The target was a protein from Kitasatospora indigofera containing a resolvase/invertase-type recombinase catalytic domain.

Target sequence: MLQEPPHLPVGRVSVALYVVTNDPTLAEALAEHCRRYAEAREWDVAVCAEDQLPEQPLDQRTGWNSVTAALSGGSASGIVTWTRSMVAATGDSWDQLAALVADRGAFLAAAALDTPDGRTHLAQ

Starting design, an 86-residue minibinder: DSDEDAEELLERIAELREIIMVLEELIIEDLYEYFSSNGDGDDDDDGDDSNSDAVKKLKRLLKILEEAEDELEELLKEYAKRRKKS

A model of the two together, with the target as the first chain:
């Protein structure tokens, strides 16, 4: 599990939720699961964004641009998506994206793989 | 016998965690297939809406997962209360 948040000793971490699906009720259900993930860690939710096309490049995704704007603006210091495949086609691209986010002092996490047994190294 | 009750509670917690992990794996597999189908431009050609069936299955699995996670939270609260009493 490489999702250690920035060192914030108080429960004032704020995150952006991000999901990808073309069904609004599925998007709502996935975002709610991401919200529960954040609430379990006492993180605030600053923005919740969604996109419909997982094959669309990240820089062309309106919802992803809202998430990165929240990071740049300082309203969020982390991104919670439901599964890695929503933002990364491969494990390498997930690692690259997480490193870019970490370079900005933020973090990238996937809610669906948050189990206690360390399944974060699953192949994509 | 509170020791037996606490051990039984731990067993139920462990079983529920395993069920949650299986549900997460099923949902992840189905999402991957759903994304691959939509991203490949492969449309239904006979009027059978297989994407709608996949979405229905995913929503049902997500609801089951949420209910399992709610039950797990209740069991963990009960276990914590027993630890404080003992």
């Amino acid at each position: 599990m490489l999702q250690e948040p920035p060192h914030l000793p108080v429960g004032r971490v704020s995150v952006a939720l991000y999901v990808v699906t073309n069904d609004p009720t599925l998007a709502e259900a996935l975002a709610e699961h991401c919200r529960r993930y954040a609430e379990a860690r006492e993180w605030d939710v600053a923005v919740c964004a969604e996109d419909q096309l997982p094959e669309q490049p990240l820089d062309q995704r309106t919802g992803w641009n809202s998430v990165t704007a929240a990071l740049s603006g300082g309203s969020a210091s982390g991104i919670v998506t439901w599964t890695r495949s929503m933002v990364a086609a491969t494990g390498d691209s997930w690692d690259q994206l997480a490193a870019l986010v970490a370079d900005r002092g933020a973090f990238l996490a996937a809610a669906a793989l948050d189990t206690p047994d360390g399944r974060t190294h699953l192949a994509q | 016998d509170s020791d037996e009750d606490a051990e039984e509670l731990l067993e139920r917690i462990a079983e529920l965690r395993e069920i949650i992990m299986v549900l997460e794996e099923l949902i992840i597999e189905d999402l991957y297939e759903y994304f691959s189908s939509n991203g490949d431009g492969d449309d239904d050609d006979d009027g059978d809406d297989s994407n709608s069936d996949a979405v229905k299955k995913l929503k049902r699995l997500l609801k089951i997962l949420e209910e399992a996670e709610d039950e797990l939270e209740e069991l963990l609260k009960e276990y914590a209360k027993r630890r404080k009493k003992s």

The site comprised a helical face running from target Thr25 to Arg36, the adjoining Val20 to Asp23, and patches around Pro54, Trp82 and Leu113. All structures and binding effects described here were computed, and none was measured. The starting design, with no settled position on the target, was the first template, meaning the best design so far. Mutations always refer to the binder.

All told, the p.Ala14Asp + p.Lys59Leu mutant was predicted to bind more strongly, and it became the template. The binder now adopted a defined pose, with Leu59 in helix 2 resting on target Thr25 and Leu26, a surface plausibly better suited to leucine than to charged lysine. Asp14 in helix 1 made no lasting contact, though neither mutation was tested alone.

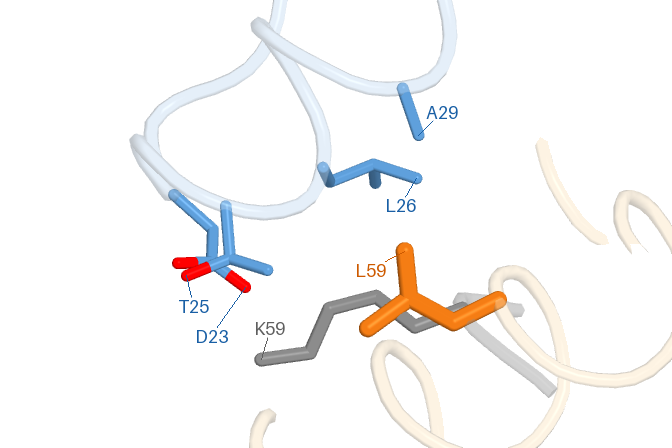
The p.Lys59Leu mutation near target Thr25 and Leu26, with the old side chain gray, the new one orange and target residues blue. Throughout, dashed lines are the polar contacts of just the one model drawn; the text follows the consensus of the predictions, so the two can differ.

What p.Glu25Ile + p.Glu69Lys did to predicted binding was weaken it greatly, leaving no reliable pose. Binder Glu25 had only grazed target Leu113, while Glu69 had hydrogen-bonded to target His33. Lysine may have been unwelcome near that histidine and the positive Arg36.

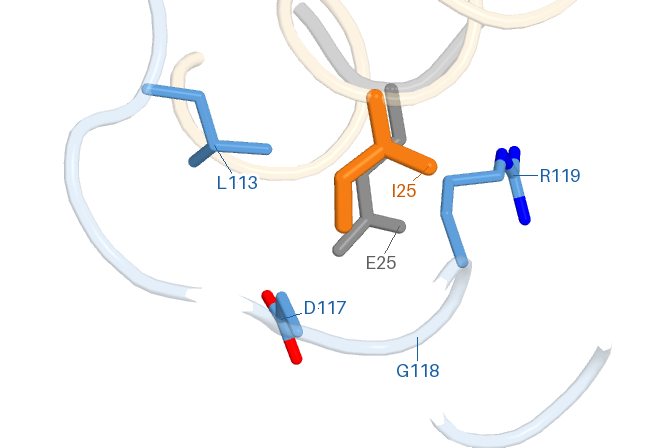
The p.Glu25Ile mutation laid onto the template's pose, near target Leu113, Asp117 and Arg119.

The p.Arg17Tyr mutant was classed as neutral for predicted affinity and was not kept. Arg17 in helix 1 had lacked a steady partner. Tyrosine brushed target Gly118, His121 and Leu122, and binder Ile13 settled against Leu122, but these peripheral contacts apparently added little.

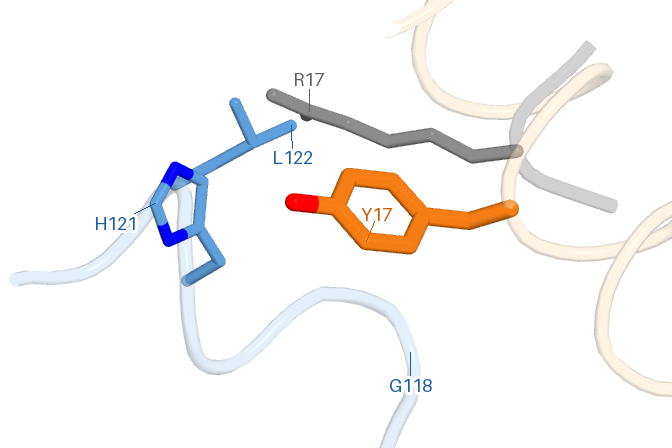
The p.Arg17Tyr mutation with target Gly118, His121 and Leu122.

The effect of p.Phe35Asp + p.Glu66Ala on modelled target engagement was a large improvement, and this mutant became the template. Phe35 in helix 1 had lain against target Pro54 and Met86. Aspartate kept the Pro54 contact and hydrogen-bonded to Thr21 and Asn22, suggesting that this spot rewarded a small polar group.

In helix 2, Ala66 gave up glutamate's salt bridge to target Arg36 and bonded to it through the backbone. Binder Leu62 shifted from target Trp82 to His33, and binder Tyr34 traded a hydrogen bond with Asn22 for packing on Asp23. The credit could not be divided between the mutations.

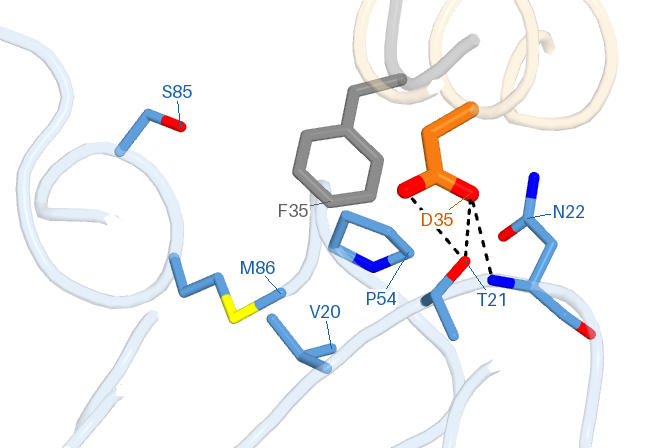
The p.Phe35Asp mutation with target Thr21, Asn22, Pro54 and Met86.

Overall, the p.Glu24Arg + p.Glu29Asn mutant was predicted to bind far more weakly, with no dependable pose. Binder Glu24 had packed against target Ala112 and Leu113 and hydrogen-bonded to the Leu113 backbone, an arrangement arginine probably could not reproduce. Glu29 had no steady contact to lose.

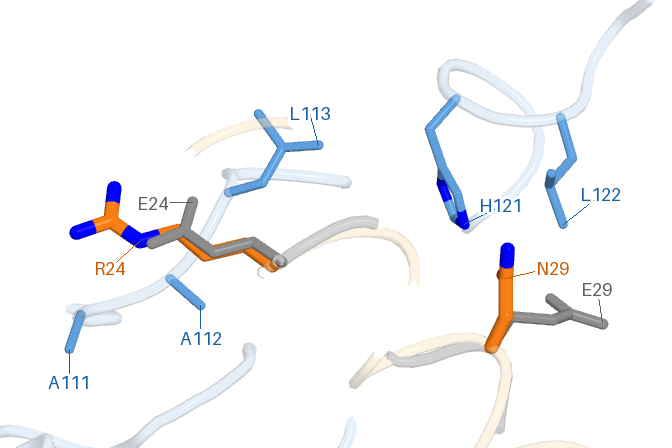
The p.Glu24Arg + p.Glu29Asn mutations laid onto the template's pose, near target Ala112 and Leu113.

What p.Arg17Tyr did to predicted binding on this newer template was weaken it. Where arginine had been unengaged, tyrosine leaned on target Pro116 and Gly118, while the distant salt bridge from binder Glu69 to target Arg36 disappeared. The cause was unclear, but extra contact at this edge had helped on neither template.

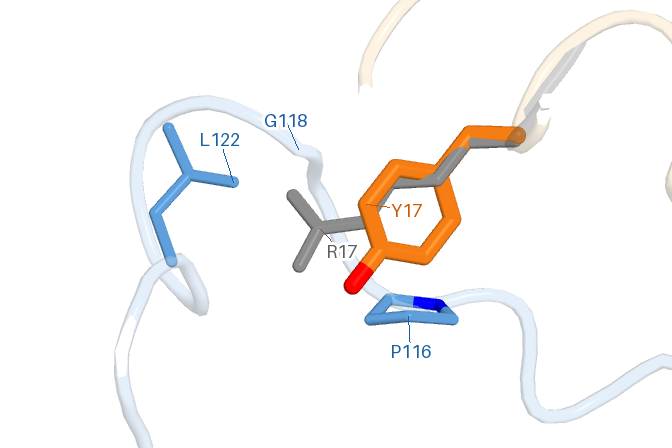
The p.Arg17Tyr mutation near target Pro116 and Gly118, with the old binder laid onto the new pose.

The p.Leu58Glu + p.Glu69Lys mutant was classed as sharply reducing predicted affinity, and its placement became uncertain. Binder Leu58 had covered target Leu26, and Glu69 had paired with target Arg36. Either a charge against the leucine or a like charge facing the arginine could have been responsible.

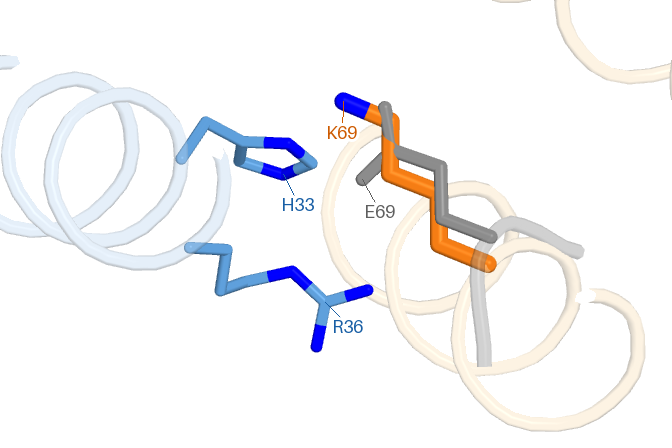
The p.Glu69Lys mutation laid onto the template's pose, beside target His33 and Arg36.

With p.Ile28Asn + p.Asn38Val, modelled engagement fell below the template's. Ile28 in helix 1 had nestled among target Trp82, Thr83 and Leu113, whereas asparagine offered only a hydrogen bond to Trp82. Val38 still touched target Asn22, and binder Leu62 regained Trp82. The lost nonpolar packing at position 28 seemed the likelier cost.

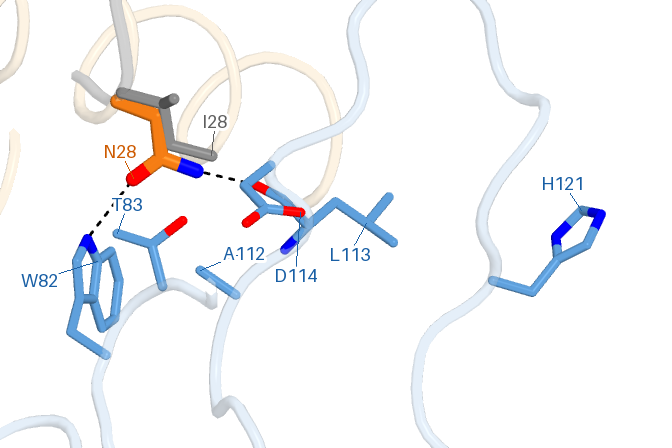
The p.Ile28Asn mutation with target Trp82, Thr83 and Leu113.

All told, the p.Leu31Ser + p.Asp40Asn mutant was expected to bind much more weakly, and no clear pose emerged. Binder Leu31 had sat against target Leu30 and Trp82, a greasy patch that small, polar serine would cover poorly. Asp40, in the binder's loop, had made no persistent contact.

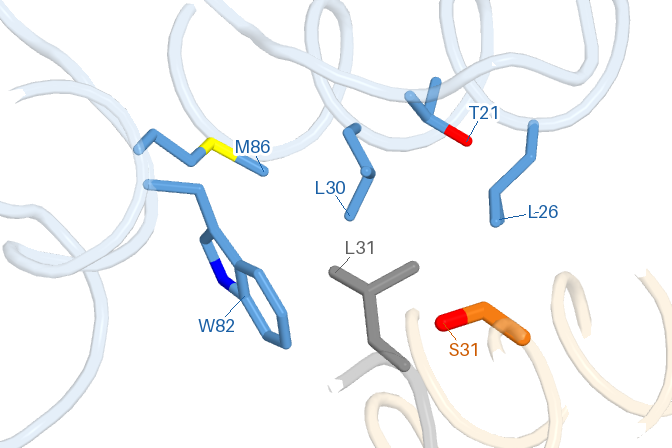
The p.Leu31Ser mutation with target Leu26, Leu30 and Trp82.

What p.Gly39Ala did to computed binding was weaken it. This loop position skimmed target Asn22 both before and after, while binder Leu62 picked up target Ala29 and the Glu69 salt bridge to Arg36 vanished. The local contacts offered no explanation, though the loop may have needed glycine's flexibility.

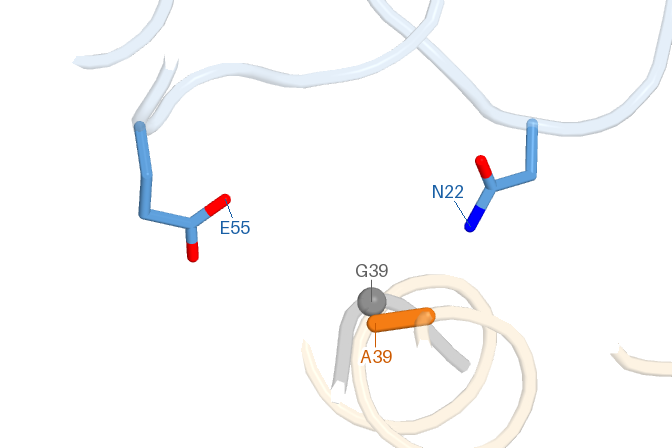
The p.Gly39Ala mutation near target Asn22 and Glu55.

The p.Val55Met + p.Leu62Val mutant was classed as strongly reducing predicted affinity and had no stable placement. In helix 2, Val55 had contacted target Asp23 and Leu26, while Leu62 had packed on Leu30 and His33 and bonded to His33 through its backbone. Methionine may have crowded the first spot, or valine fallen short at the second.

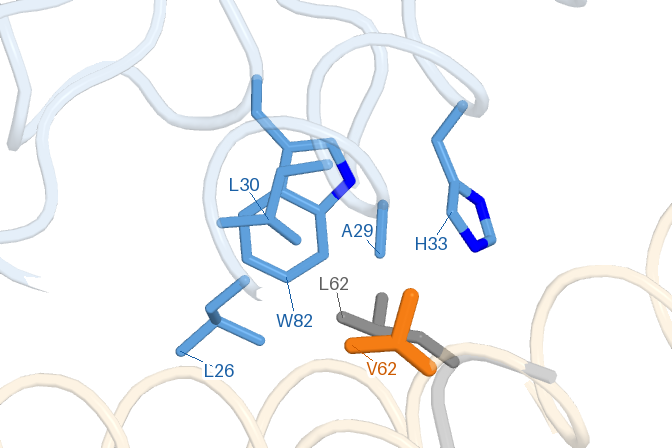
The p.Leu62Val mutation with target Ala29, Leu30 and His33.

Under p.Tyr34Phe + p.Asn38Thr, modelled engagement dropped steeply and the pose became unresolved. Binder Tyr34 had lain across target Asn22, Asp23 and Leu26, with Asn38 also against Asn22. Removing the hydroxyl or the amide may have spoiled the match to this polar loop, but the contacts did not show which mattered.

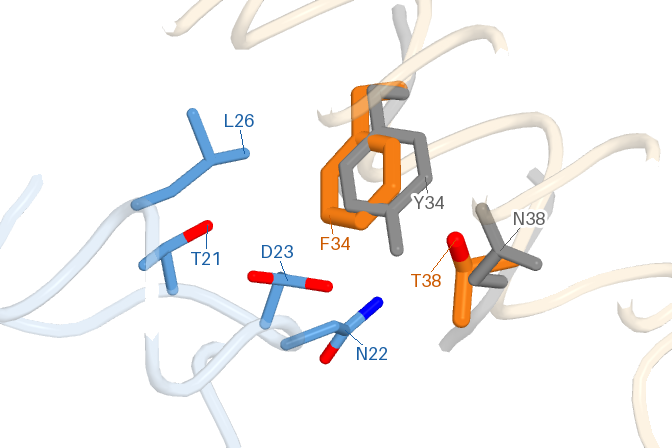
The p.Tyr34Phe + p.Asn38Thr mutations laid onto the template's pose, near target Asn22, Asp23 and Leu26.

On balance, the p.Asp70Ser mutant was predicted to bind more weakly. Asp70 in helix 2 had formed a salt bridge with target Arg36, and serine found no steady partner. Binder Glu69 lost its bridge too, Leu62 moved from target His33 to Trp82, and Tyr34 gained a hydrogen bond to Asp23. The aspartate therefore appeared to anchor this end of the helix.

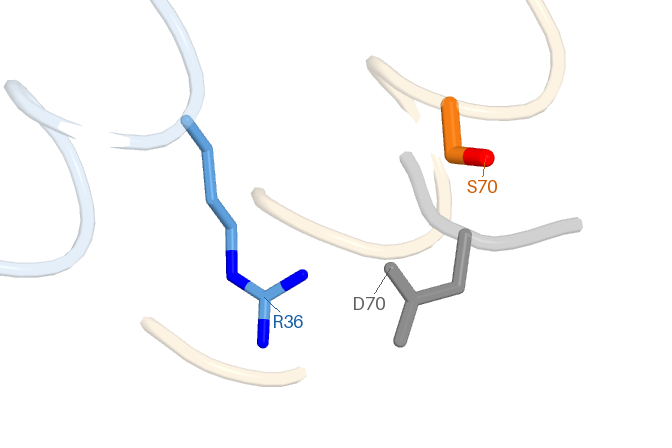
The p.Asp70Ser mutation beside target Arg36.

What p.Leu58Ala + p.Asp70Glu did to predicted binding was weaken it severely. Ala58 still met target Leu26, with less surface to offer, and Glu70 hardly reached Arg36 despite keeping the negative charge. Binder Tyr34 lost its packing on Asp23 and Leu26, and Asp35 its hydrogen bond to Thr21, suggesting that the disturbance spread to helix 1.

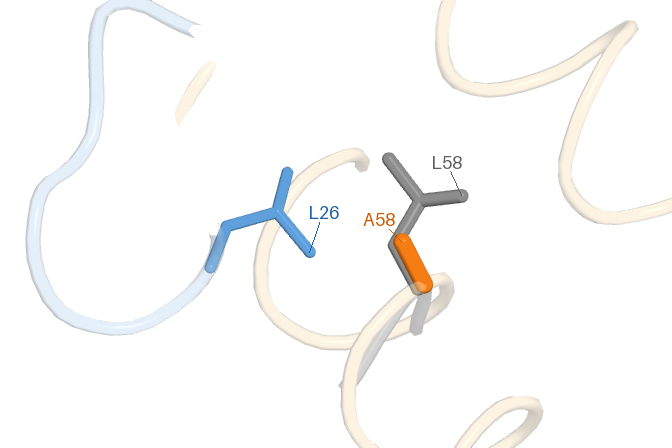
The p.Leu58Ala mutation beside target Leu26.

The p.Leu62Ile + p.Ala66Gly mutant was classed as greatly reducing predicted affinity. Ile62 packed on target Ala29 and Leu30 but let go of His33, and Gly66 merely grazed Arg36, without alanine's backbone hydrogen bond. New contacts from binder Tyr34 to Asp23 and Glu69 to His33 did not compensate. Both replacements favor helices less, which may have unsettled helix 2.

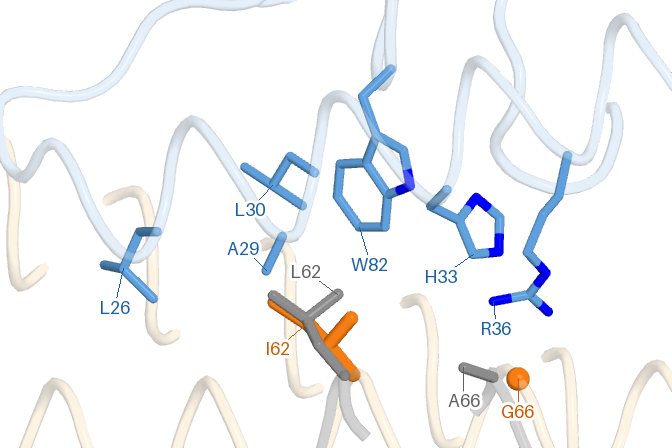
The p.Leu62Ile + p.Ala66Gly mutations with target Ala29, Leu30, His33 and Arg36.

The effect of p.Glu69Gln on modelled engagement was an improvement, and this mutant became the template. The salt bridge to target Arg36 gave way to a neutral hydrogen bond. With binder Asp70 already pairing with that arginine, a second acid may have been unnecessary, and glutamine kept the reach without the charge.

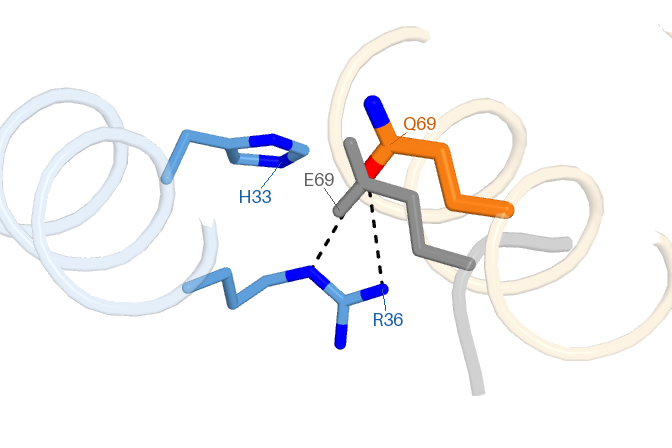
The p.Glu69Gln mutation with target His33 and Arg36.

The best design overall carried p.Ala14Asp + p.Phe35Asp + p.Lys59Leu + p.Glu66Ala + p.Glu69Gln. It had a well-defined modelled interface and was predicted to bind far better than the starting design.

Final sequence: DSDEDAEELLERIDELREIIMVLEELIIEDLYEYDSSNGDGDDDDDGDDSNSDAVKKLLRLLKILAEAQDELEELLKEYAKRRKKS

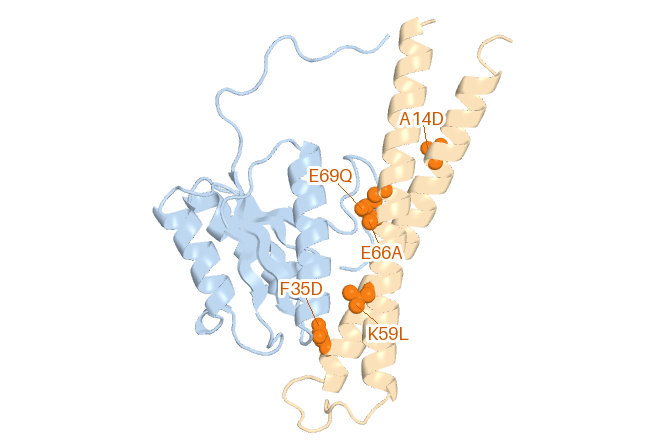
The final complex, with the target pale blue, the binder pale orange and side chains that differ from the start as orange spheres.

The predictions favored a nonpolar center spanning both binder helices: Ile27 and Ile28 on target Trp82, Leu31 and Leu62 on Leu30, Leu58 and Leu59 on Leu26, and Leu62 and Leu65 on His33. Around it they favored specific polar partners, with binder Glu24 at the target Leu113 backbone, and Tyr34, Asp35 and Asn38 along Thr21 to Asp23. Target Arg36 was best served by an aspartate at binder position 70, a neutral amide at 69 and a small, helix-forming alanine at 66.

The predictions disfavored shrinking the central side chains or making them polar, beta-branching at 62, lysine at 69 and even conservative changes at 34 and 70, although these lessons came from paired mutations. Single mutations argued against removing the acid at 70, replacing Gly39 with alanine and adding a peripheral tyrosine at 17.